User: The target is Replication initiator A N-terminal domain-containing protein, from Lachnospiraceae.

Target sequence: MGLNYFYKHQAEQYSFIRIPKAMMTEDIFSSLSVEAKVLYGMLLDIMSNSQKDRWIDDKNRVFITYPINKIREDLGVSKGKAIECLQELEEIGLISKKHRGQGKPDFIYVKSFMVEPKVATNGF

Starting nanobody, numbered sequentially: QVKLEESGGGLVQAGGSLRLSCAASGRTFIIYRMGWFRQTPGKERELVAAINWNGDDTHYADSVKGRFTISRDNAKSTVYLQMNSLKPEDTAVYYCAARNYIDGEIYWGPGTQVTVSS

Co-folded model of the target and the binder:
């Protein structure tokens, strides 16, 4: 017997990675792979839960580090796929990377998004 | 990053029609609100028309309502401006613009000249 039912006091035994529901349901995110959506959830978790991997720049913006090798291990994907997932997020505008040179992980700025973007006052 | 290129501009007589096209390169076209702006010398660019990513919300400047129609074809990554009943005051450089819904960045095409002779 390897699996158990949940009982009412055991539902909190897990930690969670949260993926914004809009990323799963809204057409504007349909170009993202499943792996890229999971990666975005991992980035949000680092921003929320990792005091050692989370910094603030001189313009009061939060950035993190998340080395490619760690992404590969955490997602269970190839190094090439890990790079591709970061590229997907960067292309759509959900992250911005700042390259630091050879052997150093990039700084990653994780950007929030609006679920229903507001049309500007000029109509655009 | 998206790259935009307009086509279809030119010289037309008053009362005539033109159709502008804006081809977008990049695999994420659906994330953009698309628009057409126009500019005359000495004046700021003004919004002419805008359209949401799925085509369900459009906006027109009062000066072009009923004469101009914006549309988009997401399969072809292209936005159009059908301009009917053209007037000399419609003479301007027309710019395609794309606003990324996710980060708010705006990208511009190089522009195409529309000249309406009386």
């Amino acid at each position: 017997m390897g699996l158990n039912y949940f009982y009412k006091h055991q539902a909190e035994q897990y930690s969670f990675i949260r993926i914004p529901k809009a990323m799963m349901t809204e057409d504007i995110f349909s170009s993202l792979s499943v792996e890229a959506k999971v990666l975005y959830g991992m980035l949000l978790d680092i921003m929320s839960n990792s005091q050692k991997d989370r910094w603030i720049d001189d313009k009061n913006r939060v950035f993190i580090t998340y080395p490619i090798n760690k992404i590969r291990e955490d997602l269970g994907v190839s190094k090439g796929k890990a790079i591709e997932c970061l590229q997907e997020l960067e292309e759509i505008g959900l992250i911005s990377k700042k390259h630091r040179g050879q052997g150093k992980p990039d700084f990653i700025y994780v950007k929030s998004f609006m679920v229903e973007p507001k049309v500007a006052t000029n109509g655009f | 990053q998206v790259k935009l290129e307009e086509s279809g501009g030119g010289l037309v007589q008053a009362g005539g029609s033109l159709r502008l096209s804006c081809a977008a390169s990049g695999r994420t076209f659906i994330i953009y609100r698309m628009g057409w702006f126009r500019q005359t010398p000495g004046k700021e660019r003004e919004l002419v028309a805008a359209i949401n990513w799925n085509g369900d919300d459009t906006h027109y400047a009062d000066s072009v309502k009923g004469r101009f129609t914006i549309s988009r074809d997401n399969a072809k990554s292209t936005v159009y401006l059908q301009m009917n009943s053209l007037k000399p005051e419609d003479t301007a450089v027309y710019y395609c613009a794309a606003r990324n819904y996710i980060d708010g960045e705006i990208y511009w095409g190089p522009g195409t000249q529309v000249t309406v002779s009386s």

Model: All structures and binding effects here are model predictions, so experiments could show something different.

User: What happens on swapping the binder's isoleucine 31 to lysine, in CDR1?

Model: Predicted affinity decreases. Ile31 rests against the target's Ile28 and Ile92, whereas the lysine variant cannot be placed reliably. A charged side chain probably suits this greasy patch poorly.

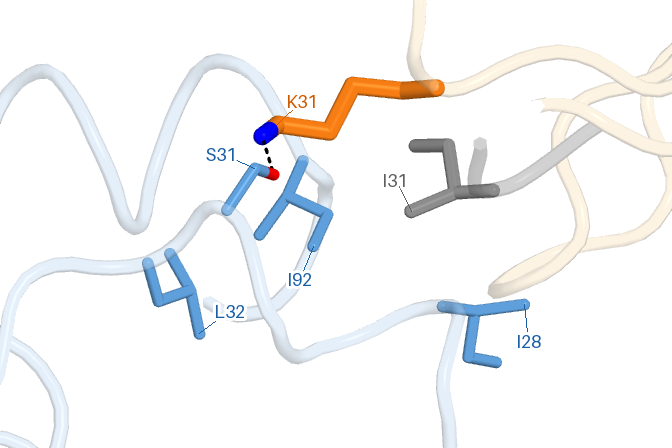
Isoleucine 31 to lysine near target Ile28 and Ile92, with old side chains gray, new ones orange and target residues blue. Each close-up shows one of several predicted models, with close polar atoms joined by dashes; the text counts only contacts that most of the models share.

User: How about isoleucine 30 to threonine, isoleucine 31 to glycine and, in CDR2, aspartate 57 to tyrosine?

Model: This ranks lower. Originally Ile30 meets target Asp27, and Asp57 grazes target Val119; the new arrangement is uncertain. Glycine removes the hydrophobic side chain at 31, a plausible cost, but the swaps cannot be separated.

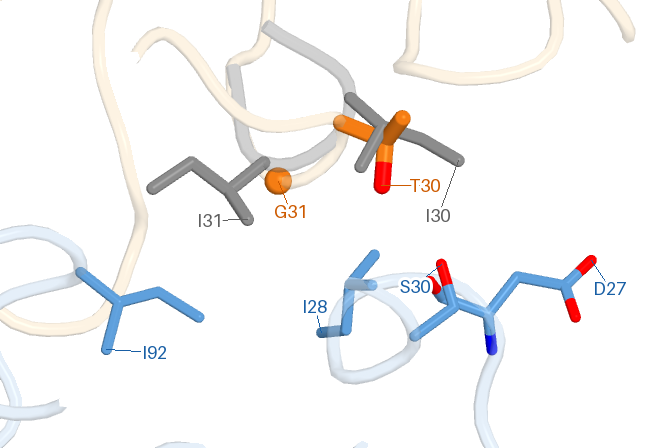
Isoleucine 30 to threonine and isoleucine 31 to glycine, overlaid on the earlier pose near target Asp27, Ile28 and Ile92.

User: And tryptophan 53 to arginine in CDR2, with arginine 99 to lysine in CDR3?

Model: Predicted binding is weaker. Trp53 lies against target Ile28, while Arg99 touches target Phe124 and hydrogen-bonds to the backbone there and at Lys118. With no dependable pose for the variant, the cause is unclear.

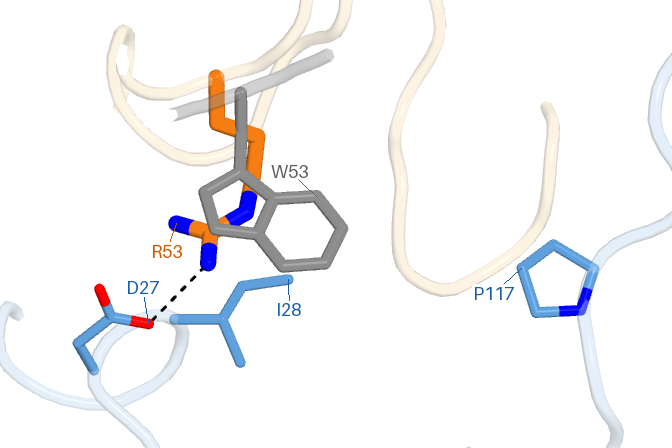
Tryptophan 53 to arginine near target Asp27 and Ile28.

User: What does arginine 33 to valine do in CDR1?

Model: It is predicted to destabilize the complex. Arg33 contacts the target's Val119 and Phe124 and hydrogen-bonds to its Gly123 backbone. The variant's placement is uncertain, but valine's short side chain cannot donate that bond, which may explain the loss.

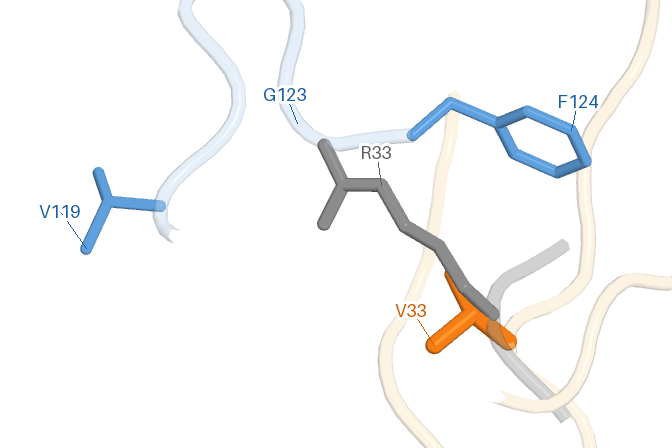
Arginine 33 to valine near target Val119, Gly123 and Phe124.

User: What about alanine 50 to isoleucine, tryptophan 53 to glutamate and aspartate 57 to asparagine, all in CDR2?

Model: Predicted affinity decreases, and no clear binding mode emerges. Ala50 only brushes target Gly123 and Phe124. Isoleucine might crowd them, or glutamate might repel target Asp27, though neither effect is isolated.

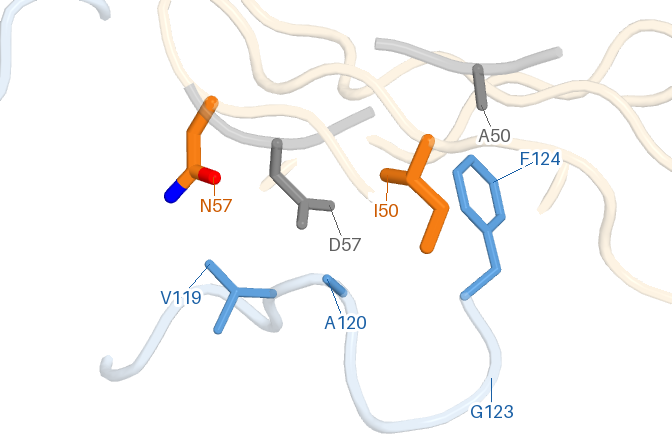
Alanine 50 to isoleucine and aspartate 57 to asparagine near target Val119, Gly123 and Phe124.

User: Suppose the step is threonine 28 to phenylalanine in CDR1, plus tryptophan 53 to arginine?

Model: Predicted binding is stronger, making this the running best. Binder Thr28 touches only target Glu91; phenylalanine also reaches Ser31, Leu32, Glu88 and Ile92. Arg53 keeps the contact with target Ile28 and adds a salt bridge to Asp27.

Elsewhere, binder Arg27 gains a salt bridge to target Glu84 and a backbone hydrogen bond with Glu91, while Arg33 loses target Val119. Broader packing and charge pairing could both contribute, and both swaps carry forward.

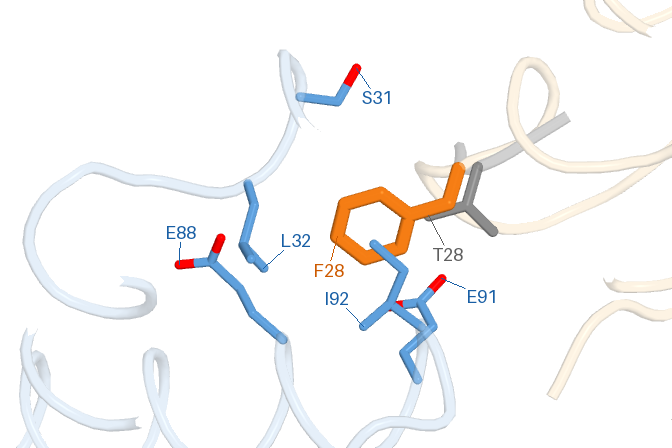
Threonine 28 to phenylalanine among target Ser31, Leu32, Glu88, Glu91 and Ile92.

User: On that design, what about arginine 99 to lysine alone?

Model: Predicted affinity is essentially unchanged, so the running best keeps arginine. Both residues touch target Phe124 and hydrogen-bond to its backbone, and Arg33 regains target Val119. Either long, positive side chain seems adequate here.

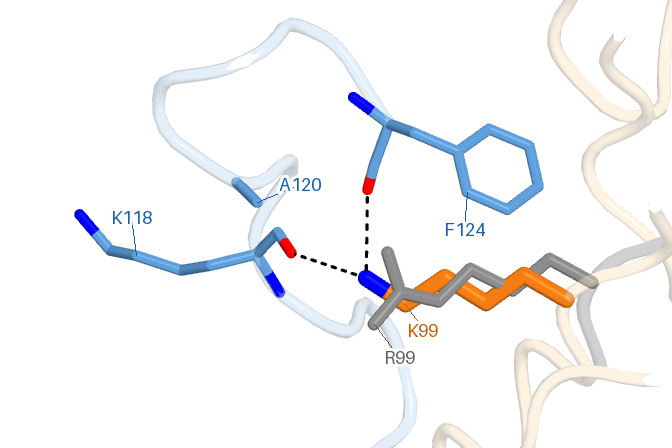
Arginine 99 to lysine near target Lys118 and Phe124.

User: And tyrosine 101 to phenylalanine, in CDR3?

Model: The design ranks lower. Either ring meets target Pro117, but neighboring Ile102 loses its contact with target Ile28. The swap removes only a hydroxyl, so a polar tip may help, although no hydrogen bond to the target accounts for it.

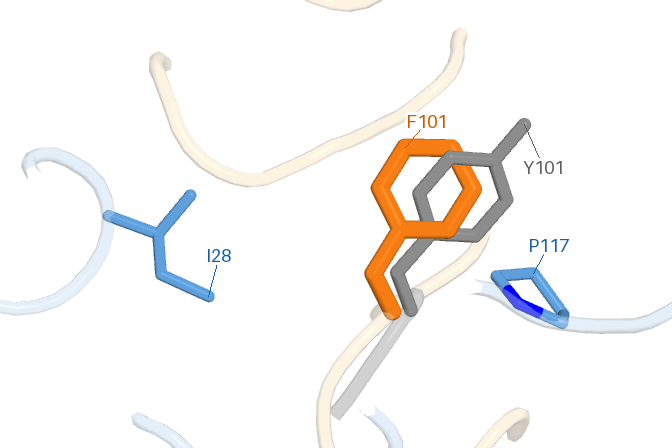
Tyrosine 101 to phenylalanine near target Ile28 and Pro117.

User: How do glycine 26 to isoleucine and isoleucine 31 to tyrosine fare together in CDR1?

Model: Predicted binding is much weaker. Gly26 skims target Glu91, and Ile31 sits against target Ile28 and Ile92; the variant has no trustworthy pose. Tyrosine could be too bulky, or replacing glycine could strain the loop.

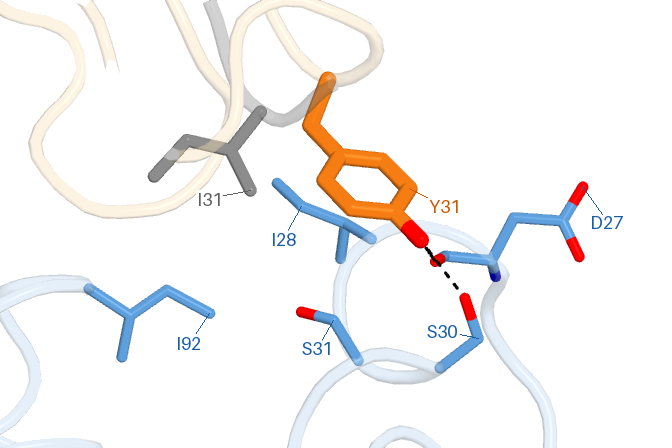
Isoleucine 31 to tyrosine near target Ile28 and Ile92.

User: What about isoleucine 31 to valine?

Model: Predicted affinity increases, and Val31 joins the running best. Valine still touches target Ile28 and Ile92, although binder Arg27 loses its bridge to Glu84 and binder Ile102 loses Ile92. Those contacts do not explain the gain; perhaps a smaller hydrophobic side chain fits more comfortably.

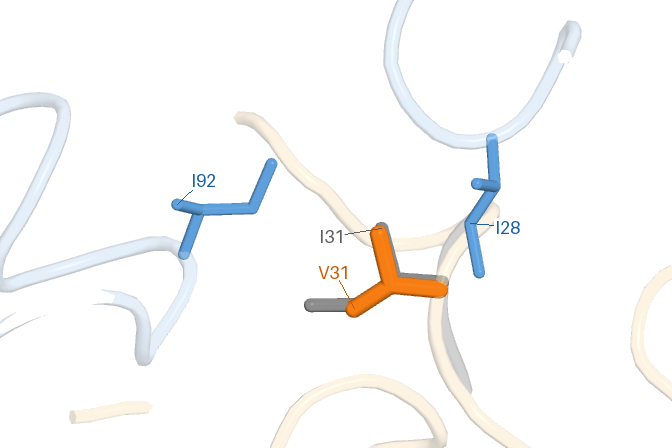
Isoleucine 31 to valine beside target Ile28 and Ile92.

User: What follows from phenylalanine 28 to tryptophan, arginine 99 to valine and tyrosine 101 to valine?

Model: Together they are predicted to destabilize the complex greatly. Trp28 keeps phenylalanine's contacts and adds a hydrogen bond to target Glu91. However, Val99 touches target Phe124 without bonding to its backbone, and Val101 shifts from target Pro117 to Glu116.

Binder Arg27 and Arg33 lose their hydrogen bonds to Glu91 and Gly123, and Ile102 trades target Phe29 for Ile92. The lost bonds may outweigh the new one, but no single swap can be blamed.

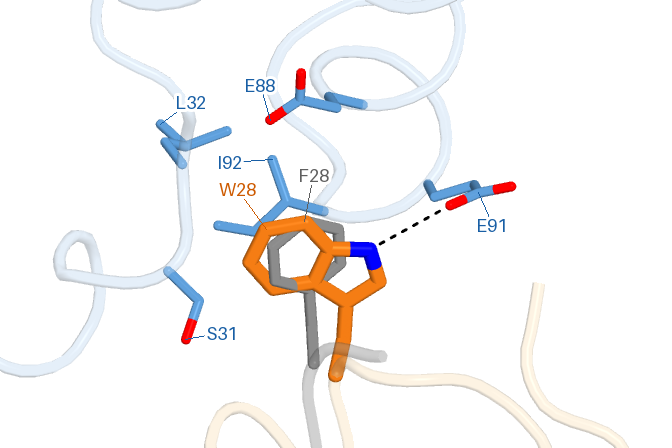
Phenylalanine 28 to tryptophan among target Leu32, Glu88, Glu91 and Ile92.

User: And isoleucine 30 to serine, with alanine 97 to proline and tyrosine 101 to glutamine in CDR3?

Model: This ranks higher, and all three enter the running best. Position 30 stays peripheral, brushing target Ser31 instead of Ile28. Pro97 keeps alanine's contact with target Phe124, and Gln101 keeps tyrosine's with Pro117.

The larger differences lie elsewhere: binder Arg27 regains target Glu84, Ile102 regains Ile92, and Asp103 meets Lys111, while binder Leu47 and Ala50 lose Phe124. Proline may reshape CDR3 and glutamine retains a polar tip, but their separate effects are unknown.

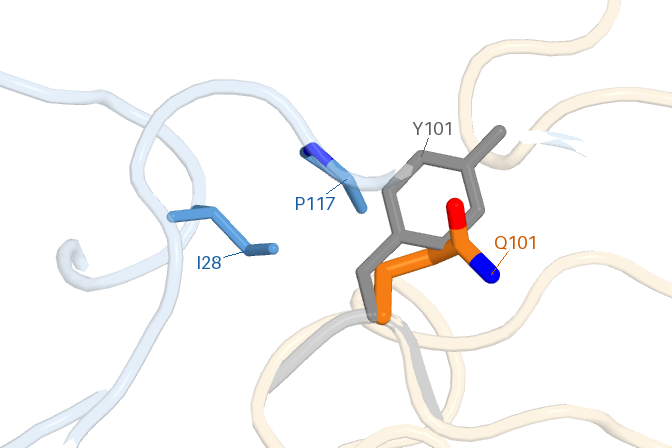
Tyrosine 101 to glutamine near target Ile28 and Pro117.

User: How about arginine 33 to tyrosine and arginine 53 to serine?

Model: Predicted affinity decreases sharply. Tyr33 only grazes target Gly123 and Phe124, without arginine's hydrogen bond or Val119 contact. Ser53 has no lasting partner, giving up target Ile28 and the Asp27 salt bridge. Binder Leu47 and Asp103 also lose target Gly123 and Lys111. Removing both arginines probably loosens two separate anchors.

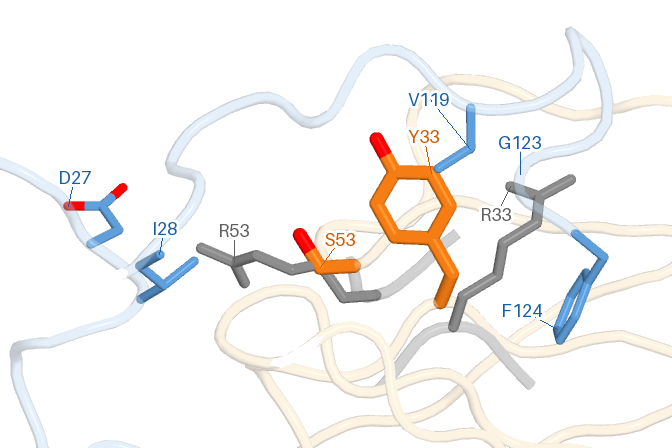
Arginine 33 to tyrosine and arginine 53 to serine near target Asp27, Ile28, Gly123 and Phe124.

User: What happens with glycine 26 to serine and arginine 33 to proline?

Model: The variant ranks far lower, and its pose is unresolved. Gly26 has only a faint contact with target Glu91 to lose, while proline cannot reproduce Arg33's bond to target Gly123. That fits the other replacements at 33, though serine may contribute too.

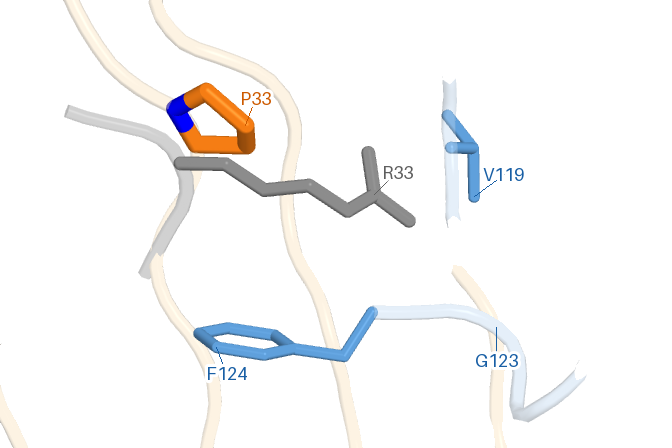
Arginine 33 to proline, overlaid on the earlier pose near target Val119, Gly123 and Phe124.

User: And tyrosine 32 to glycine, in CDR1?

Model: Predicted binding is far weaker, with no reliable placement. Tyr32 hardly reaches target Glu91, so direct contact explains little. Its ring may instead support the loop between Val31 and Arg33, which glycine would make floppier.

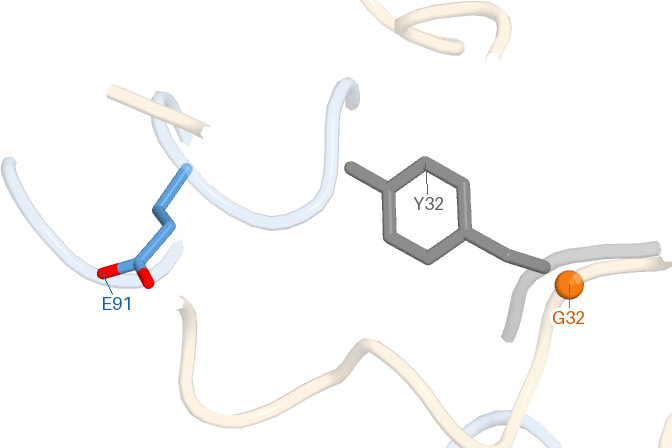
Tyrosine 32 to glycine, overlaid on the earlier pose near target Glu91.

User: What about phenylalanine 28 to threonine with arginine 99 to lysine?

Model: The pair is predicted to destabilize the complex substantially. Of the ring's target partners, Thr28 keeps only Ile92, and binder Arg27 loses its bridge to Glu84. Lys99 retains the target Phe124 interactions and adds a bond to the Lys118 backbone. Since lysine alone is neutral on an earlier design, losing the ring is the likelier cause.

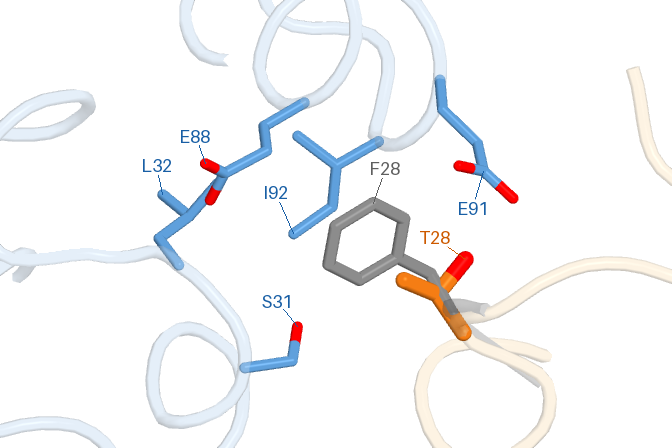
Phenylalanine 28 to threonine among target Leu32, Glu88, Glu91 and Ile92.

User: Which design is best overall?

Model: The one carrying Phe28, Ser30, Val31, Arg53, Pro97 and Gln101. It ranks far higher than the start, and its modelled interface is confident.

Its sequence: QVKLEESGGGLVQAGGSLRLSCAASGRFFSVYRMGWFRQTPGKERELVAAINRNGDDTHYADSVKGRFTISRDNAKSTVYLQMNSLKPEDTAVYYCPARNQIDGEIYWGPGTQVTVSS

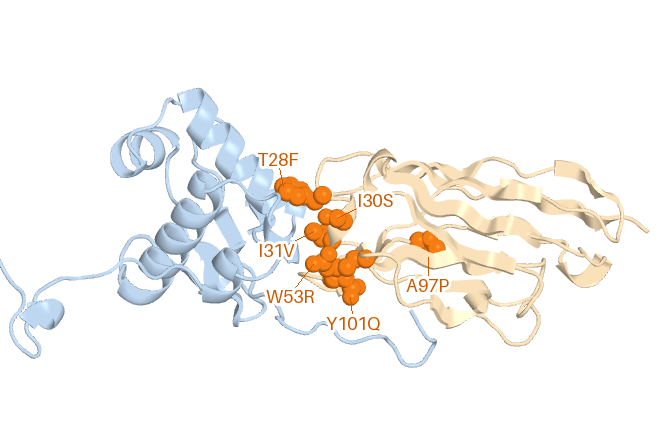
The whole final complex, with target pale blue, binder pale orange and side chains that differ from the start as orange spheres.

User: What does this target want from a binder?

Model: The predictions favor hydrophobic packing flanked by complementary charges. Binder Phe28 covers the patch around target Leu32 and Ile92, compact Val31 meets target Ile28 and Ile92, and binder Ile102 reaches those isoleucines plus Phe29, Leu94 and Phe113. Around them, binder Arg27 pairs with target Glu84 and Glu91, Arg53 with Asp27, and Asp103 with Lys111.

At the target's tail, the predictions favor long hydrogen-bond donors: arginine at binder 33 for the Gly123 backbone, and arginine or lysine at 99 for that of Phe124, a residue also held by binder Phe37 and Pro97. A polar tip appears preferable at 101.

They disfavor lysine at 31, valine at 33, glycine at 32 and phenylalanine at 101. Less certainly, because these come in combinations, avoid shrinking binder 28, 53 or 99, putting glycine or tyrosine at 31, or replacing Gly26.